Side-chain swaps in a nanobody against the thioesterase YigI

The target was the medium/long-chain acyl-CoA thioesterase YigI from Actinomycetes: MPETLLPRADEVERLILASPFHRWLGLRVTALSERSITVQAPWREEFVSDPGRGTAHGGVLAAMADLAADWALVGTIGRAVPTVDLRVDYLRPARPGPLTAVGTVVKPGRQVSVSEAVVTGADGKVVAVGRGTFLSAVEGASR

The starting nanobody, numbered sequentially rather than by an antibody scheme, was: DVQLQASGGGSVQAGGSLRLSCVASQNIFRYNISGWYRQVPGSQRERVALIFLSTTVYAGSVEGRFTISRDNAKNSIYLQMNNLKPEDSAVYYCRAKDFRVYWGQGTQVTVSS

The two are predicted to dock like this:
């Protein structure tokens, strides 16, 4: 019997898009591996923080970092993991254009997992990085 | 190890119904991506339905006809298959993932014209 270790990217995309917020972002899953996920959101005028500069709101960048880090874990360990904390460093303004986030599992754990994300703008430059801890222990889970 | 045992396959006429069941040896379906896949000889195994928490996802060819569900008290998932068509004939497998992927043994579904 062939053995598939991961869901396919199109399957994960459909699960991610169950959230109305993710559908509003227009998220696509463009790459998936055992410990990473790449998601992309097209630009929306609603992302603008400062109308004079036209750059993305930090909250949008944080949302991209959180969801990418979280869904890298879902792909790796196959289950929902709530965010305990997330630290985001904002490194550059994000100008209009698609936003890309790469989530990468740092350490999967049965109790607590660590995952991180890098967010890039359309020009390929890193605009934010995030790292968070996630609660892997769920009610009724086997040891 | 988690063991998955699928059942409920059989032969039916087109338009008929079947209900597949998959029982896990441990509580795995409650919080983990789970679902049903199917395979015809000579083809790759294809996704039929997934369930994750309260969310279900279906292949386009079965949407509206098939329903995946879960009973956490029985450590089970189900696939209700209505309005079956000959192209639904396949071996059906249940699947769940935690740090590893677990497959049930297949159950044959045969739909005759």
């Amino acid at each position: 019997m062939p053995e598939t270790l991961l869901p396919r990217a199109d399957e994960v995309e459909r699960l991610i898009l169950a959230s109305p917020f993710h559908r509003w972002l227009g998220l696509r899953v463009t790459a998936l591996s055992e410990r990473s996920i790449t998601v992309q959101a097209p630009w929306r005028e609603e992302f603008v923080s400062d109308p004079g500069r036209g750059t993305a709101h930090g909250g949008v960048l944080a949302a991209m970092a959180d969801l990418a880090a979280d869904w890298a874990l879902v792909g790796t360990i196959g289950r929902a993991v709530p965010t305990v904390d997330l630290r985001v460093d904002y490194l550059r303004p994000a100008r209009p254009g698609p936003l890309t986030a790469v989530g990468t599992v740092v350490k999967p754990g049965r109790q607590v997992s660590v995952s991180e994300a890098v967010v890039t703008g359309a020009d390929g430059k890193v605009v934010a990085v995030g790292r968070g801890t996630f609660l892997s222990a769920v009610e009724g889970a086997s040891r | 190890d988690v063991q998955l045992q699928a059942s409920g396959g059989g032969s039916v006429q087109a338009g008929g119904s079947l209900r597949l069941s998959c029982v896990a040896s441990q509580n795995i379906f409650r919080y983990n991506i789970s679902g049903w896949y199917r395979q015809v000889p000579g083809s790759q195994r294809e996704r039929v339905a997934l369930i994750f928490l309260s969310t279900t996802v279906y292949a386009g060819s079965v949407e509206g006809r098939f329903t995946i569900s879960r009973d956490n008290a029985k450590n089970s998932i189900y696939l209700q298959m209505n309005n079956l068509k000959p192209e639904d004939s396949a071996v059906y497998y249940c699947r769940a993932k935690d740090f590893r992927v677990y497959w049930g043994q297949g159950t044959q579904v045969t739909v005759s014209s």

All structures and changes in binding described here were computed predictions, and none was checked by measurement.

The first mutant combined three binder swaps: Asn27 to His in CDR1, and Lys97 to Leu and Phe99 to Gly in CDR3. Asn27 had grazed target Glu139, Lys97 had hydrogen-bonded to the backbone of target Thr76 and touched Gly78, and Phe99 had rested against target Ile77, Pro108, Gly109 and Arg110. Mutant and parent were predicted to bind about equally, so the parent was kept. Gly99 traded the ring's contacts for a backbone hydrogen bond with target Ile77, and binder Asp98 gained a salt bridge to target Arg79. Gains and losses may have cancelled.

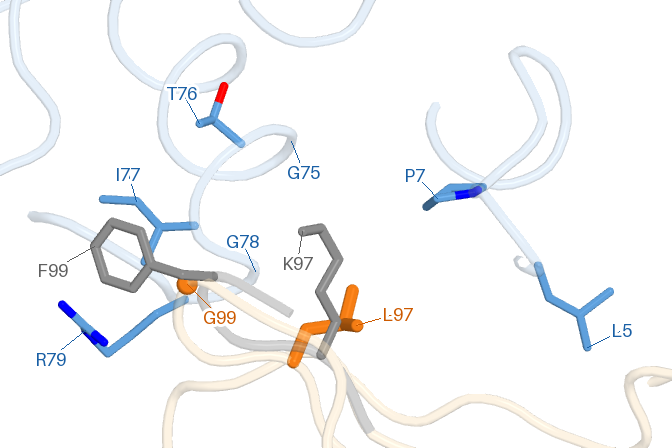
Lys97 to Leu and Phe99 to Gly near target Thr76 to Arg79, with old side chains gray, new ones orange and target residues blue. In every panel, a dashed line is a polar contact in that particular model; the discussion ignores those that don't recur across predictions.

Phe99 to Tyr added a hydroxyl to the ring lying against target Ile77 and Pro108 to Arg110. Predicted binding strength shrank sharply, and the swap was dropped. The mutant could not be placed reliably on the target, but the site may lack room or a polar partner for the hydroxyl.

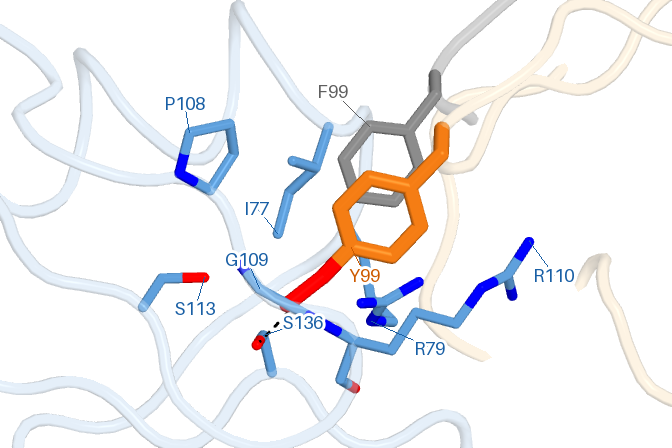
Phe99 to Tyr beside target Ile77, Pro108, Gly109 and Arg110.

Ala59 to Val altered a CDR2 residue with no lasting target contact. Once it was introduced, the modelled interaction persisted about as before, and the parent stayed. Val59 made no lasting contact either, probably explaining the indifference, although a few contacts shifted elsewhere.

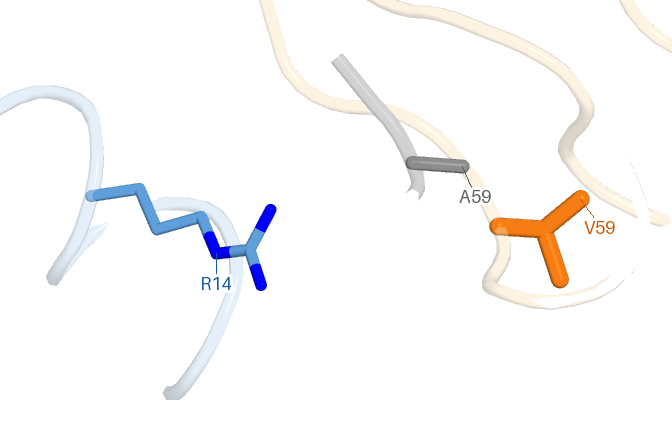
Ala59 to Val, shown with target Arg14.

Leu50 to Met and Thr55 to Pro in CDR2 came together with Phe99 to Tyr. The old residues had touched target Glu11, Ala18 and the patch around Pro108, respectively. The predicted interaction suffered, and none of the swaps was kept. No dependable structure emerged. Tyr99 was a suspect, having been unfavorable alone, but the effects of the other two could not be separated.

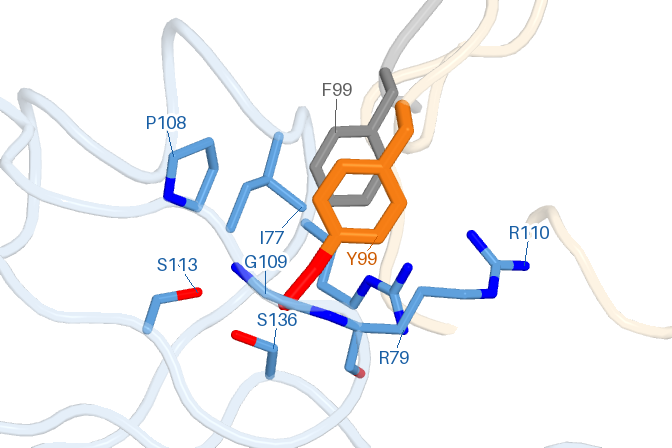
Phe99 to Tyr, one of the three swaps, near target Ile77, Pro108 and Arg110.

Lys97 to Asn shortened the side chain that had reached the backbone of target Thr76 and lain against Gly78. The swap was beneficial for predicted binding, and this mutant became the parent. Asn97 only brushed target Ile77 and Gly78, but binder Asp98 formed a salt bridge with target Arg79, while binder Phe99 added contact with that arginine and a backbone hydrogen bond to target Ile77. The salt bridge had also appeared in the Leu97 mutant, suggesting that removing the long, positive lysine let the loop settle near the arginine.

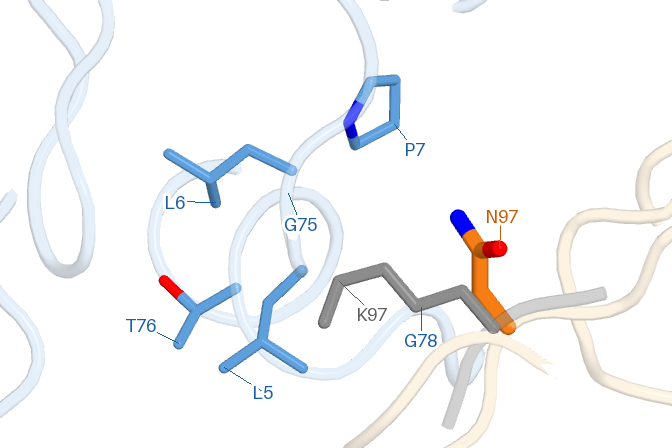
Lys97 to Asn near target Gly75, Thr76 and Gly78.

Asn27 to Phe replaced an amide that, in this parent, hydrogen-bonded to the backbone of target Glu139. The calculation suggested essentially unchanged binding, so Asn27 stayed. The ring merely grazed Glu139, implying that the lost bond near the target's C-terminus had been worth little.

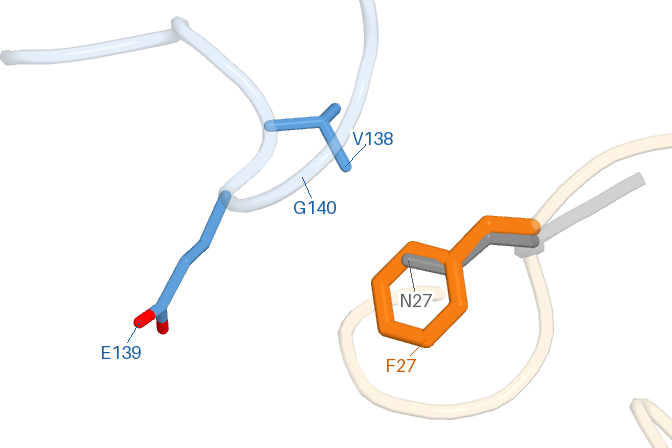
Asn27 to Phe beside target Val138, Glu139 and Gly140.

Ile33 to Val trimmed one carbon from a CDR1 residue that nestled against target Leu15, Val74 and Gly78 and shared a backbone hydrogen bond with that glycine. Compared with the parent, the mutant was predicted to bind far more weakly, and it was discarded. There was no trustworthy arrangement to inspect, but valine plausibly left this hydrophobic site underfilled.

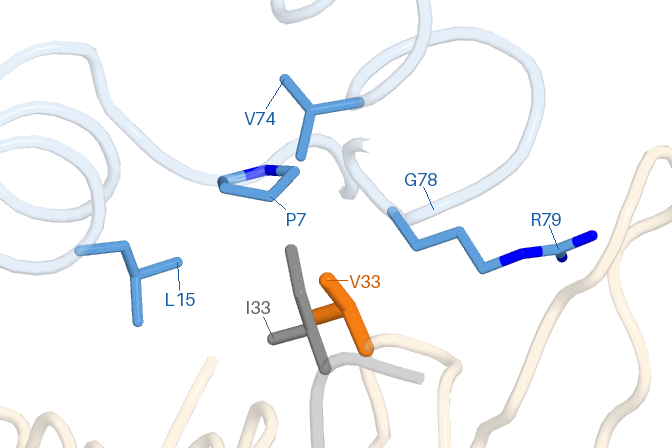
Ile33 to Val among target Leu15, Val74 and Gly78.

Another mutant joined Asn27 to Thr, Val57 to Glu and Val101 to Tyr. Asn27 had bonded to target Glu139, Val57 in CDR2 had touched target Arg14, and Val101 in CDR3 had touched target Glu3. Computed binding strength fell steeply, and the parent was retained. With no reliable structure, the cause remained unclear. Position 27 had already tolerated change, so the new charge at 57 or the bulk at 101 seemed likelier.

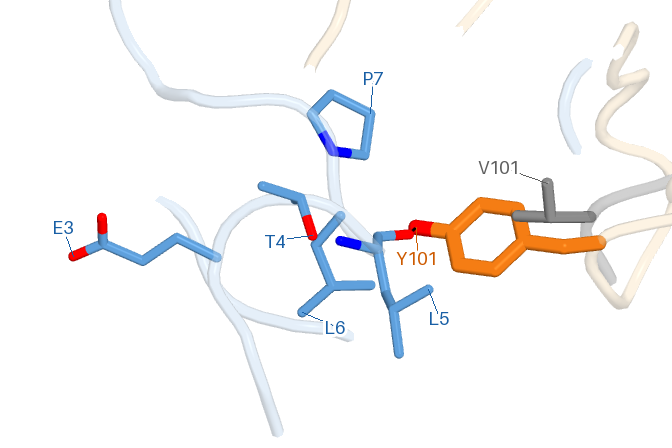
Val101 to Tyr, one of the three swaps, alongside target Glu3 to Pro7.

Asn27 to Arg put a long, positive side chain in place of the amide bonded to target Glu139. With arginine introduced, the predicted interaction remained much the same, and the swap was not adopted. Arg27 lay against target Gly140 instead, again suggesting that this position mattered little.

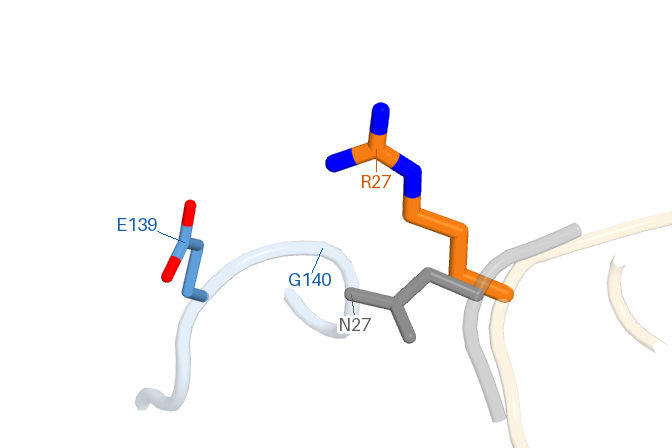
Asn27 to Arg beside target Glu139 and Gly140.

Next came Tyr31 to Asn and Ile33 to Leu in CDR1, with Arg95 to Ala in CDR3. Tyr31 had touched target Val138 and paired backbones with Ala80, Ile33 had sat against target Leu15, Val74 and Gly78, and Arg95 had skimmed target Thr4, Leu6 and Pro7. The modelled interaction benefited, and all three swaps passed into the parent.

Asn31 and Leu33 kept their backbone bonds, while the leucine's side chain now met target Leu5 and Leu6. Binder Ala95 and framework Tyr37 also touched target Leu5, whose backbone gained hydrogen bonds from binder Tyr37 and Asn97. Removing the bulky arginine may have made room for the target's N-terminal segment, though no single swap could be credited.

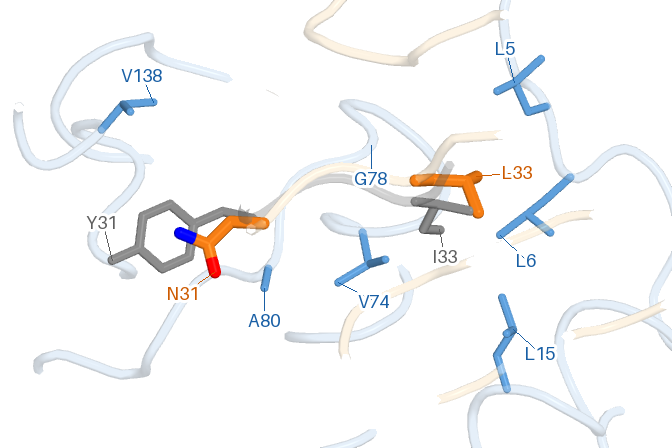
Ile33 to Leu and Tyr31 to Asn with target Leu5, Leu6, Gly78, Ala80 and Val138.

Phe52 to Trp enlarged a CDR2 ring surrounded by target Leu15, Trp71, Val74, Arg79 and Ala80. This was harmful to predicted binding, so Phe52 stayed. Tryptophan reached the same residues except Arg79, and probably fitted less comfortably in a site that phenylalanine already filled.

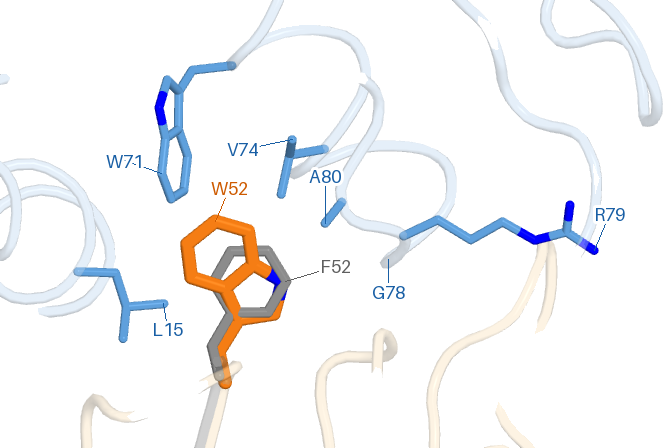
Phe52 to Trp among target Leu15, Trp71, Val74, Arg79 and Ala80.

Asn97 to Pro removed an amide that hydrogen-bonded to the backbone of target Leu5 and touched both Leu5 and Gly78. Modelling pointed to roughly unchanged binding, and the parent stood. Pro97 kept only the Gly78 contact, and binder Leu33 lost touch with target Leu5 and Leu6. New contacts may have compensated, including a hydrogen bond from binder Arg47 to the backbone of target Leu6. Being rid of lysine thus seemed more important than having asparagine.

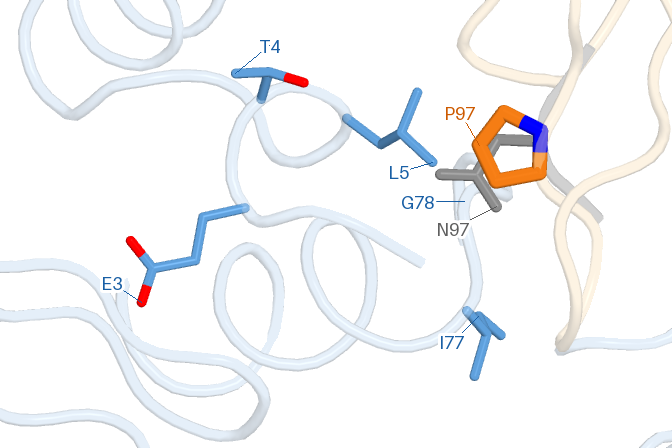
Asn97 to Pro near target Thr4, Leu5 and Gly78.

Leu53 to Ile moved the branch point of a CDR2 side chain resting on target Ala80. Mutant and parent were expected to bind alike, and Leu53 was retained. Isoleucine made the same contact, so either hydrophobic shape apparently served.

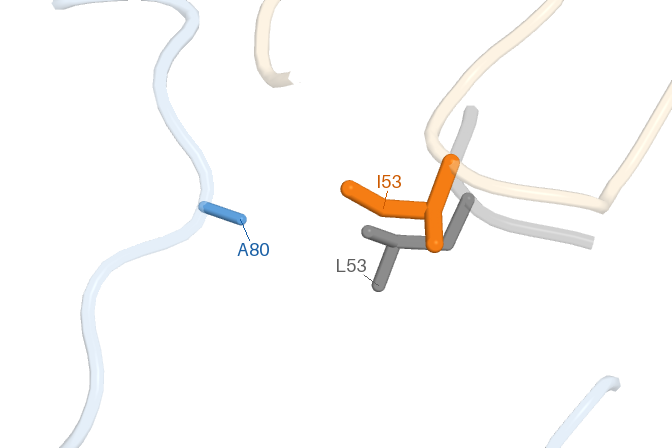
Leu53 to Ile beside target Ala80.

Ser34 to Gly removed a small CDR1 side chain at a position in faint contact with target Leu5. Predicted binding strength held about steady, and the parent was unchanged. Glycine's contact was just as faint, suggesting that the serine had contributed little. Binder Asn32 gained contact with target Arg79, to no evident advantage.

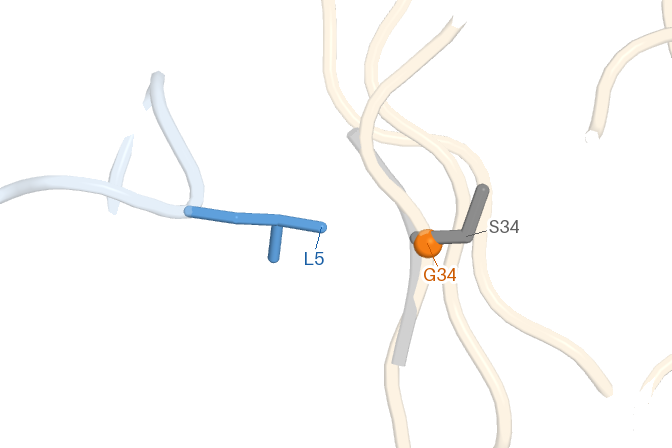
Ser34 to Gly beside target Leu5.

Leu33 to Phe placed an aromatic ring where leucine had touched target Leu5, Leu6 and Gly78. Once it was introduced, the predicted interaction strengthened, and the swap was kept. Phe33 preserved those contacts and the backbone bond while also reaching target Pro7, Leu15 and Val74. Elsewhere, binder Asn31 and Asn32 met target Arg79, though a few contacts were lost, including binder Tyr37's hydrogen bond. The ring spanned the surfaces that isoleucine and leucine had covered separately, so better filling was the likely reason, consistent with valine's poor showing.

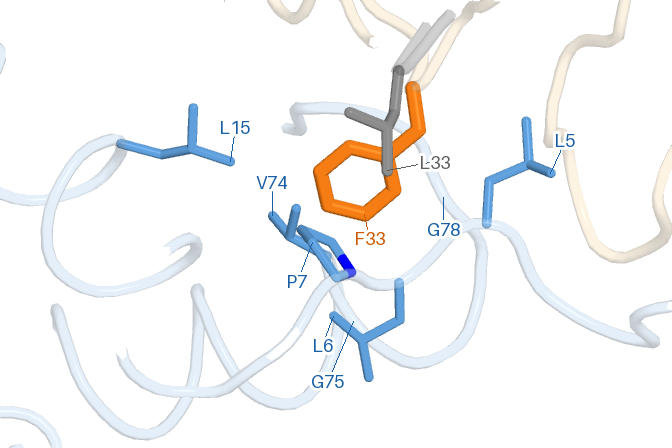
Leu33 to Phe among target Leu5, Leu6, Pro7, Leu15, Val74 and Gly78.

This mutant was the best overall and was predicted to bind far better than the starting nanobody. It carried Tyr31 to Asn, Ile33 to Phe, Arg95 to Ala and Lys97 to Asn: DVQLQASGGGSVQAGGSLRLSCVASQNIFRNNFSGWYRQVPGSQRERVALIFLSTTVYAGSVEGRFTISRDNAKNSIYLQMNNLKPEDSAVYYCAANDFRVYWGQGTQVTVSS

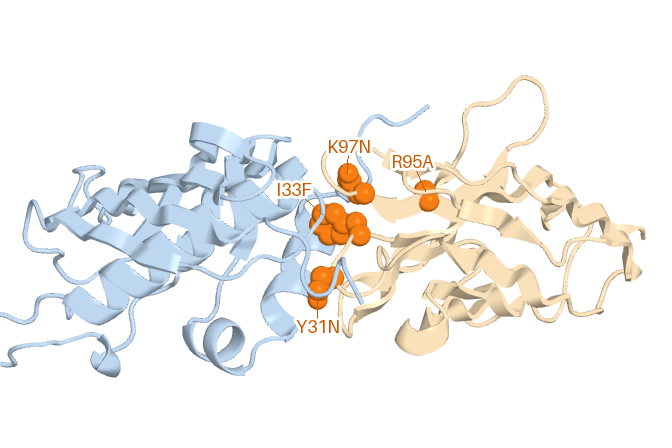
The final complex, with the target pale blue, the binder pale orange and the side chains that differ from the start as orange spheres.

Against this target, the predictions favored a hydrophobic center with phenylalanine at binder positions 33 and 52, together covering target Leu5 to Pro7, Leu15, Trp71 and Val74. Backbone hydrogen bonds joined binder residues 31, 33 and 99 to target Ala80, Gly78 and Ile77, respectively, and the acidic binder Asp98 paired with target Arg79. A compact, uncharged residue was preferred at binder position 97. Alanine at 95, favored only as part of a combination, joined binder Tyr37, Val101 and Trp103 around target Leu5, while binder Phe99 covered target Pro108 to Arg110.

The predictions argued against shrinking binder position 33 to valine, enlarging 52 to tryptophan, keeping lysine at 97 or placing tyrosine at 99, and against the combination of Thr27, Glu57 and Tyr101. Single swaps at binder positions 27, 34, 53 and 59, where contact was light or absent, made little predicted difference.